Side-chain changes in a minibinder against a bacterial addiction module antidote protein

The target was a bacterial addiction module antidote protein.

Target sequence: MKTRRAYQPDLIESLRDSGEAEEYLNAALEENDPELFLLALRNVAEAQGGIAQLAEKAKLNRESLYRMLSDRGNPEFRSLDALLHALGFRLAVTVNR

Starting binder sequence: MSKKVRLGLIIDKILVMKNKMAGKDNISMSFKYEDGILEITLKKKKMTKTLTEPVESEEDAEEVIEAVKAL

Predicted starting complex, target first:
């Protein structure tokens, strides 16, 4: 019996929709867990054409992007900003209650 | 968010929690998801504890997360 069968492929397919990806990323941010956000961002990157293609679009080195998005990654703000813009998103700040 | 994405985020949260627990007392965690049912297995030395929960809503998901935190 296959473990985790419906977890990754179904999620990735759904995240091809930019509206779903937006809500997913924002929900991950609300958890205040940087590792969770990086995992979510990796999943969105995979859904939107893969990390290699994204690196080219964001004008980032592929190896640097893989490291940035790893579970131990700590992306520089400018790199994160470039990545999000390449995905069709922008950063926004809201009041935290 | 669609149900699939909500469930995906819940599984992501559990996976991140597993990674954080791996540095504590050599606890290993594995999980199996099939047909809306999530089975979580925790192993520490000779002890094994398994949680099995249907995850069909956000409320179900919250229950799974709280159960894992209580372990």

Nothing was measured experimentally, and all structures and binding effects described here are computational predictions.

The predicted consequence of E34L in the binder was preserved binding. E34, in the first strand, had no lasting contact with the target, whereas leucine rested against target R4. This added contact apparently counted for little, and the starting design remained the baseline, the best design so far and the parent of the next variant.

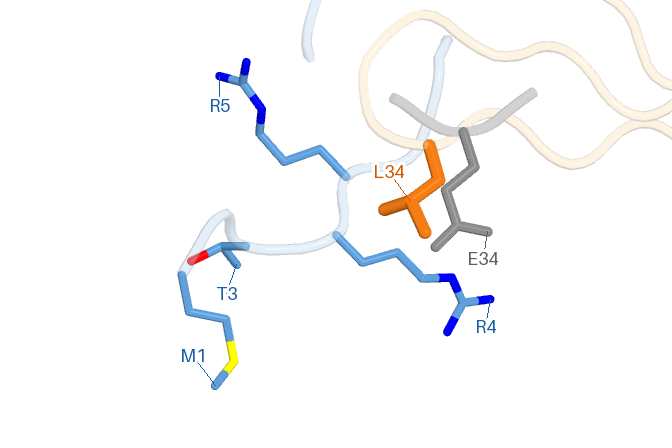
E34L near target M1, T3, R4 and R5, with the old side chain in gray, the new one in orange and target residues in blue. Throughout, dashed lines are the polar contacts of just the one model drawn; only those that persist from model to model count as bonds in the text.

The S28E variant was expected to bind far more strongly than the baseline. Serine at this first-strand position had made no steady contact, and glutamate only grazed target K2 and R4. Elsewhere, binder K20 came to lie against target E35. A negative charge near two basic residues may have been favorable, although such light contact hardly explained so large a gain. S28E entered the baseline.

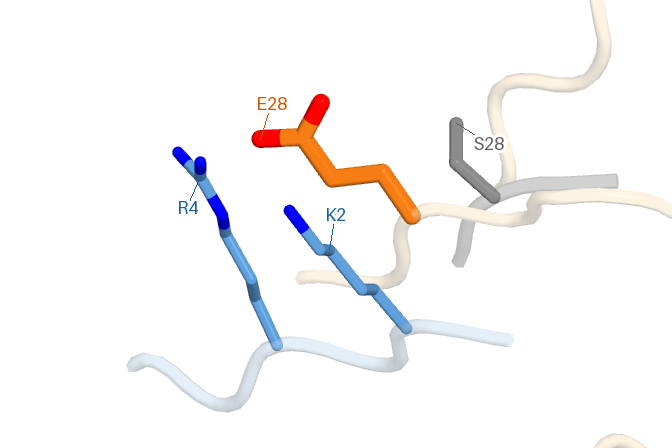
S28E near target K2 and R4, with the old binder laid onto the new pose.

The modelled interaction between the target and the A70E variant was essentially unaffected. Neither alanine nor glutamate at this position in the second helix held a contact with the target. Binder K4 gained a backbone hydrogen bond to target Y7, with no evident benefit, and the change was not kept.

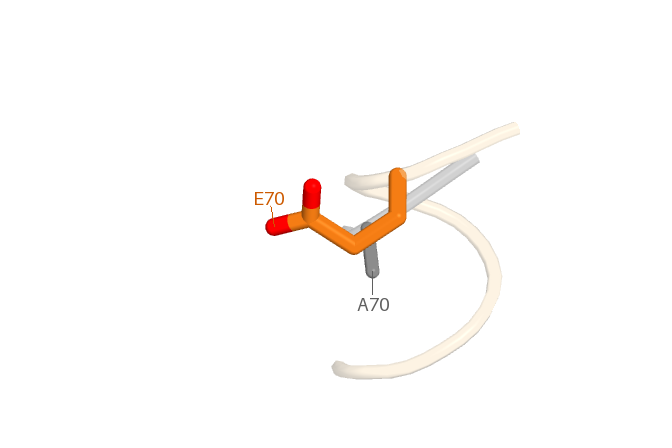
A70E, with no target residue close enough to be drawn.

The variant combining K32S and K45G was predicted to bind the target better. In the first strand, S32 lay against target R5, which K32 had not engaged; shortening the side chain and removing its positive charge may have eased the approach to the arginine. Loop position 45 made no steady contact before or after. The pose shifted, so that binder G8 and D12 formed hydrogen bonds to target Q8, and binder I11 moved from target Y7 to Q8. Neither change could be credited alone, and both were carried forward.

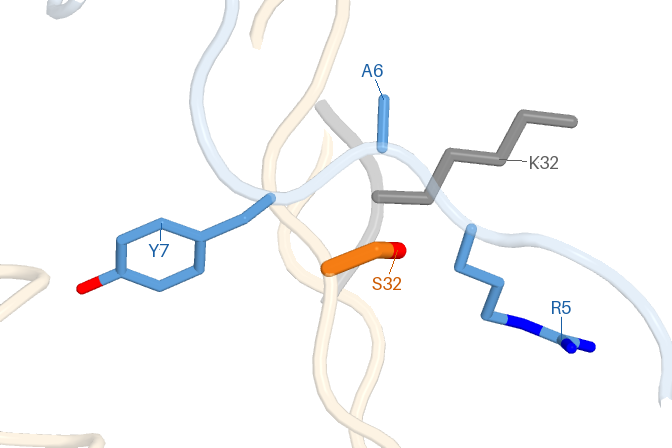
K32S near target R5, A6 and Y7, with the old binder laid onto the new pose.

The D12V variant showed much poorer predicted binding. D12, in the binder's first helix, had formed hydrogen bonds to target Y7, Q8, Y24 and N43 while lying against L39. With valine, the binder could not be placed reliably on the target. A valine side chain cannot accept hydrogen bonds, so the loss of this polar anchor was a likely cause. The baseline kept D12.

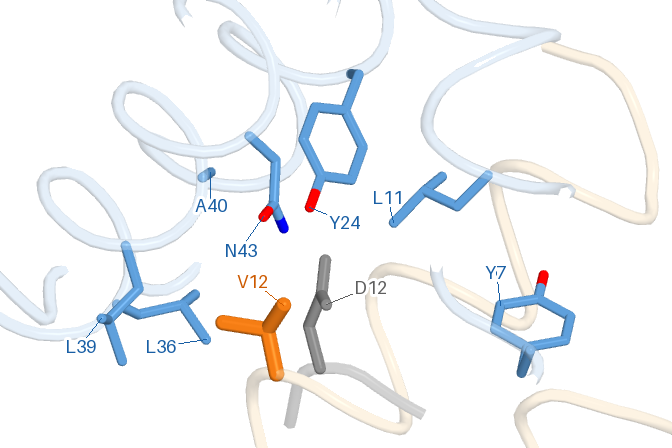
D12V among target Y7, L11, Y24, L36, L39, A40 and N43.

The computed consequence of A22G was greatly weakened binding. Neither residue at this loop position engaged the target, yet binder G8, I11 and D12 lost their contacts with target Q8, and I11 returned to target Y7. Glycine may have loosened the loop that follows the first helix, but the contacts did not establish a cause. The change was discarded.

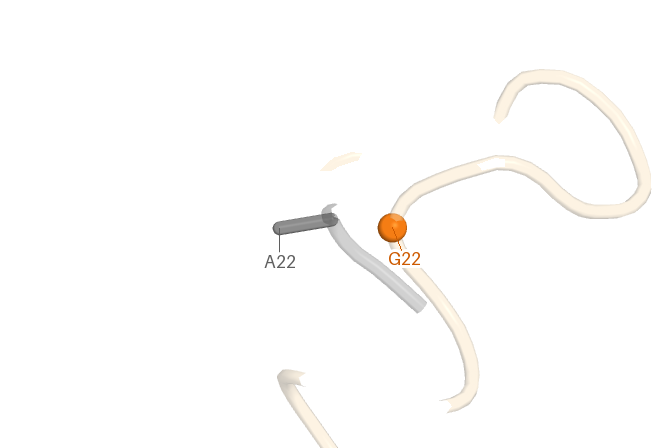
A22G, with no target residue close enough to be drawn.

The variant carrying P54E and V68A was expected to bind far more weakly than the baseline. Position 54, in the third strand, and position 68, in the second helix, had no steady target contacts in either form. The pose shifted and the contacts with target Q8 disappeared. Losing a rigid proline or part of a hydrophobic side chain could have disturbed the binder's own fold, though the two effects could not be separated. Neither change was kept.

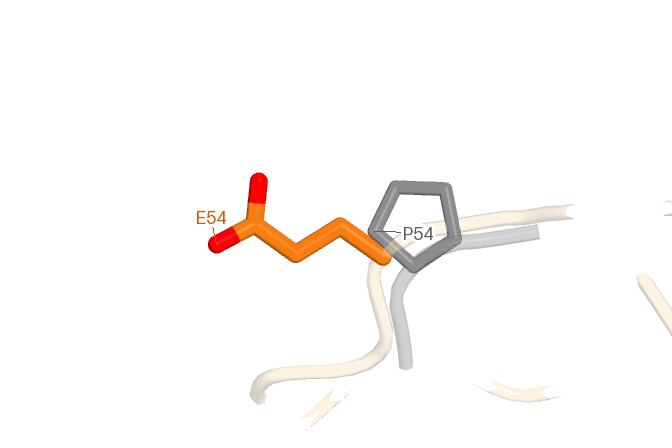
P54E, with the old binder laid onto the new pose and no target residue close enough to be drawn.

The modelled interaction between the target and the T52A variant suffered badly. This third-strand position also made no steady contact before or after. The contacts with target Q8 were lost, while binder I11 regained target Y7 and binder E34 formed a salt bridge with target R4. Threonine suits a β-strand better than alanine does, so the cost may have arisen within the binder. T52 was retained.

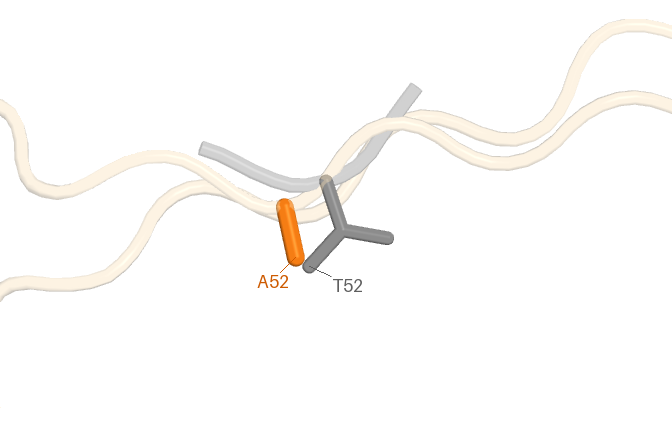
T52A, with the old binder laid onto the new pose and no target residue close enough to be drawn.

The variant pairing A22G with K24S was predicted to bind the target worse. Both loop positions stayed out of contact, but the pose shifted. Binder G8 and I11 exchanged target Q8 for Y7, binder F31 formed a backbone-to-backbone hydrogen bond with that tyrosine, and binder V5 lost target L11. The penalty was smaller than with A22G alone, suggesting that K24S partly compensated, but the baseline stood.

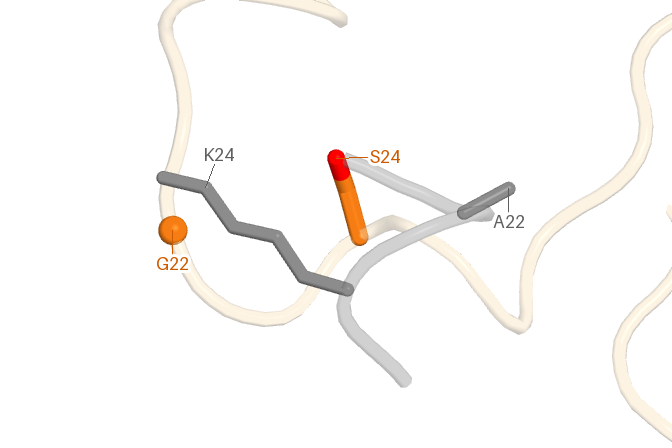
A22G and K24S, with the old binder laid onto the new pose and no target residue close enough to be drawn.

The I14V variant showed better predicted binding. Position 14 lay in the first helix but did not itself engage the target with either side chain. The pose shifted, bringing binder K4 against target D10 and binder I11 back to target Y7, so the smaller residue may have let the helix settle differently. The contacts with target Q8 were lost here too, which argued against their loss being the sole cause of the earlier declines. I14V joined the baseline.

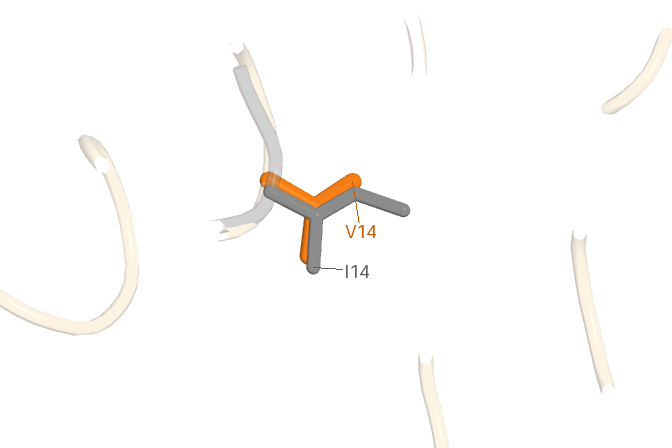
I14V, with no target residue close enough to be drawn.

The predicted consequence of V16K together with L71Q was greatly weakened binding. V16, in the first helix, had rested against target E35 and L36, and the C-terminal L71 against target R5. The variant yielded no dependable arrangement of the complex. Both changes put polar side chains in place of hydrophobic ones that had touched the target, and either might have been responsible. Both were discarded.

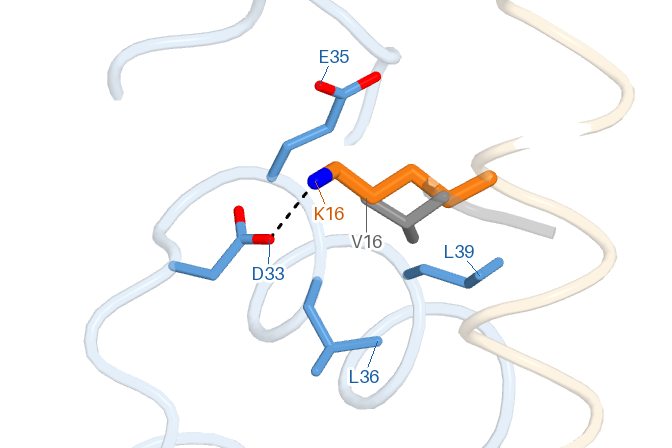
V16K near target D33, E35, L36 and L39.

The D12I variant was expected to bind more weakly than the baseline. Aspartate's hydrogen bonds to target Y7 and Y24 gave way to nonpolar contacts with Y24, L36 and A40, while the contact with L39 persisted. Binder K4 and G8 gained backbone hydrogen bonds to target Y7, binder L15 reached target L39, and binder K20 lost target E35. Isoleucine fared less badly than valine had on an earlier baseline, but the added hydrophobic contact apparently could not replace the polar anchor. D12 stayed.

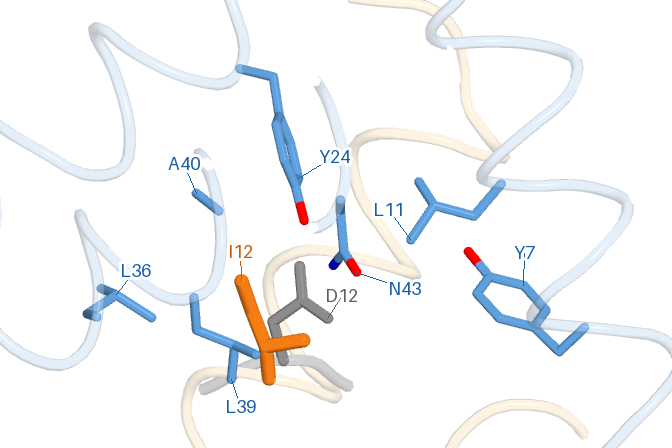
D12I among target Y7, L11, Y24, L36, L39, A40 and N43.

The computed interaction between the target and the L71I variant suffered severely. The terminal leucine had lain against target R5, whereas isoleucine held no contact, and binder K4 also lost its packing against target D10. Because the two side chains are isomers, shape seemed to matter here beyond hydrophobicity alone. The baseline kept L71.

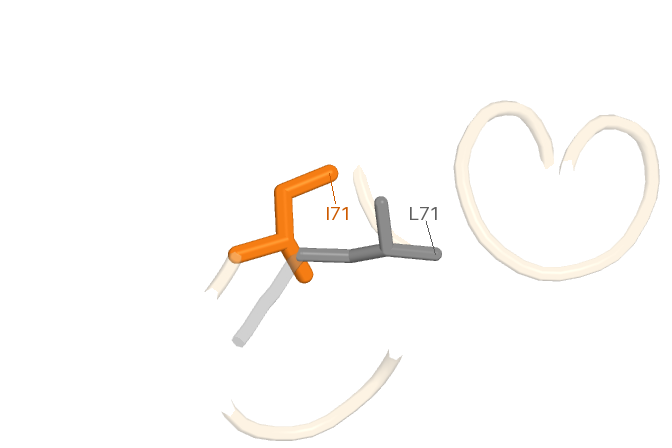
L71I, with the old binder laid onto the new pose and no target residue close enough to be drawn.

The variant combining D12F and L71D was predicted to bind the target far worse. Phenylalanine touched target L36 and L39 but lacked aspartate's hydrogen bonds to Y7 and Y24. D71 did not keep leucine's contact with target R5, despite carrying a charge complementary to the arginine. Each position had already proved sensitive on its own, so both changes may have contributed, and neither was adopted.

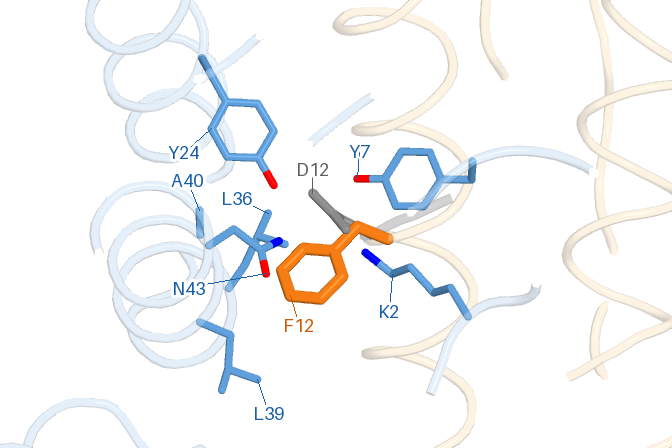
D12F among target K2, Y7, Y24, L36, L39, A40 and N43.

The variant with M1F and G8A showed poorer predicted binding. The binder's N-terminal methionine had lain across target E23, Y24 and A27 and made a backbone hydrogen bond to E23. Phenylalanine still touched E23 and A27 and reached N26 and E30, but lost Y24 and the hydrogen bond. In the first helix, G8 had only brushed target Y7 and L11, whereas alanine pressed against L11. Binder V5 lost target L15 and E20, suggesting that added bulk at one or both positions displaced the start of the helix. The pair was discarded.

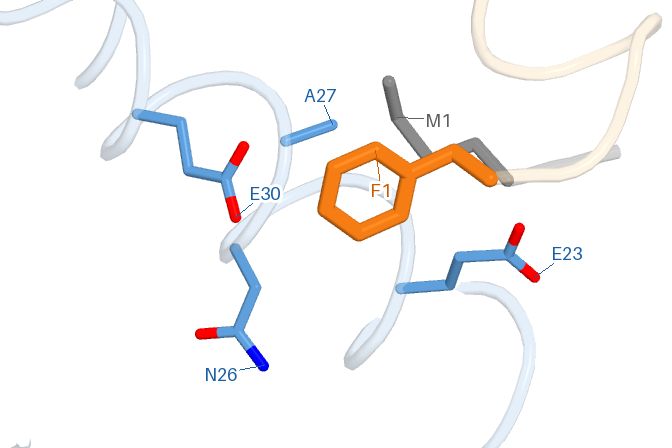
M1F near target E23, N26, A27 and E30, with the old binder laid onto the new pose.

The modelled consequence of L9W together with V16H was greatly weakened binding. Both positions lay on the binding face of the first helix, L9 among target Y24, A27, A28 and L36, and V16 against target E35 and L36. No trustworthy pose emerged for the variant. Tryptophan may have been too large for the leucine's site, or histidine too bulky and polar for the valine's. Neither change was kept.

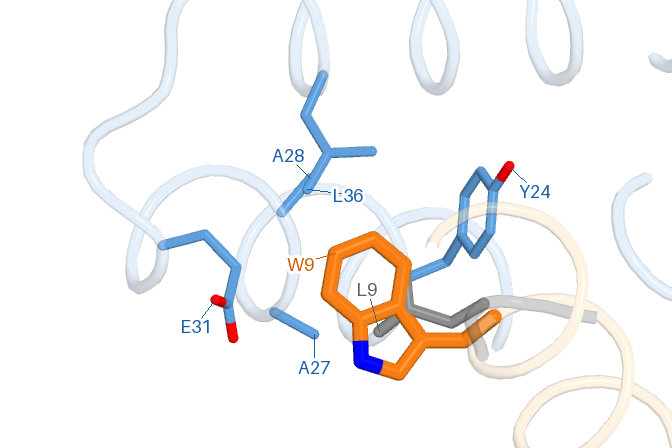
L9W among target Y24, A27, A28, E31 and L36.

The K4L variant was expected to bind far more weakly than the baseline. K4, near the start of the first helix, had both lain against target D10 and formed a salt bridge with it. Leucine preserved the contact but could not pair with the charge, which suggested that the salt bridge was the valuable part. K4 was retained.

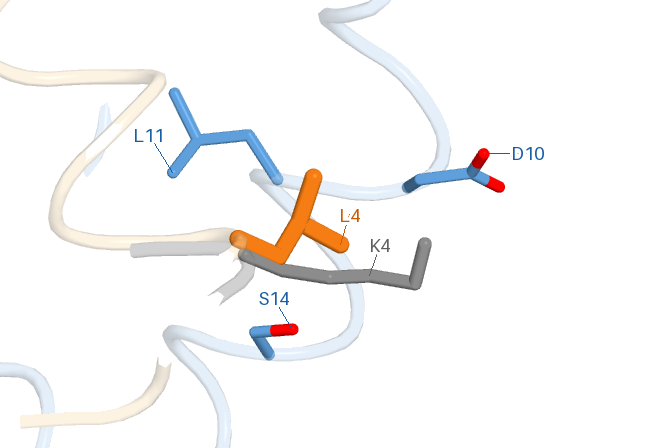
K4L near target D10, L11 and S14.

The predicted interaction between the target and the A70T variant was about the same as before. In this baseline, A70 made a backbone hydrogen bond to target R5, whereas threonine merely skimmed target A6. As with glutamate earlier, the position appeared tolerant of substitution, and the baseline was left as it was.

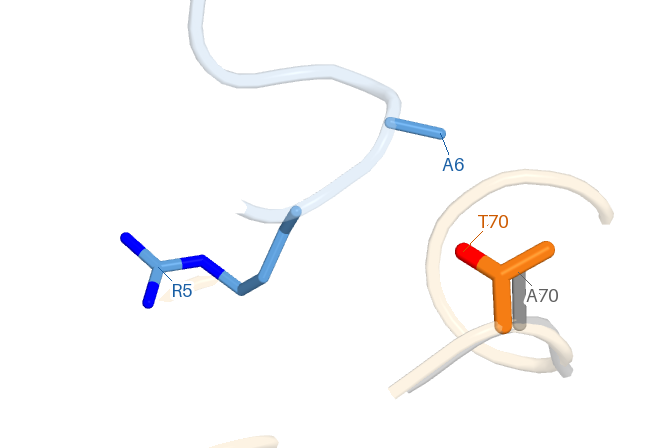
A70T near target R5 and A6.

The best design overall carried I14V, S28E, K32S and K45G. It had a confidently modelled interface and was predicted to bind far better than the starting design.

Final binder sequence: MSKKVRLGLIIDKVLVMKNKMAGKDNIEMSFSYEDGILEITLKKGKMTKTLTEPVESEEDAEEVIEAVKAL

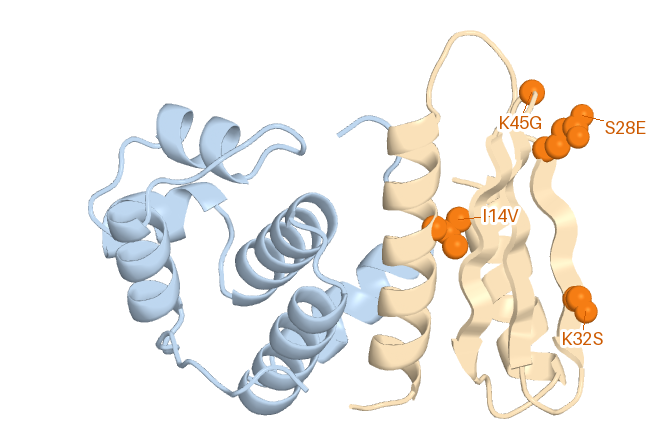
The whole final complex, with the target in pale blue, the binder in pale orange and the side chains that differ from the start as orange spheres.

Taken together, the predictions favored a binder whose first helix laid aliphatic side chains along the target's helices: V5 against target L11, L15 and Y24, L9 against Y24, A27, A28 and L36, I11 against Y7, and V16 against E35 and L36. Within this face, position 12 called for aspartate, hydrogen bonded to target Y7 and Y24. Lysines met the target's acidic residues, binder K4 pairing with D10, K13 with E31 and K20 with D33, although only K4 was tested. At the binder's ends, M1 and S2 formed hydrogen bonds to target E23 and E20, respectively, and L71 lay against target R5.

The predictions disfavored hydrophobic replacements for binder D12 or K4, and even the conservative exchange of L71 for isoleucine. Larger or more polar residues at binder positions 1, 8, 9 and 16 also fared poorly, though only in paired changes. Away from the interface, the results favored keeping A22, T52 and the pair P54 and V68. The changes that accompanied predicted gains, glutamate at 28, valine at 14, and serine at 32 with glycine at 45, made no firm target contacts in the final complex, and presumably acted through long-range charge effects or the seating of the binder.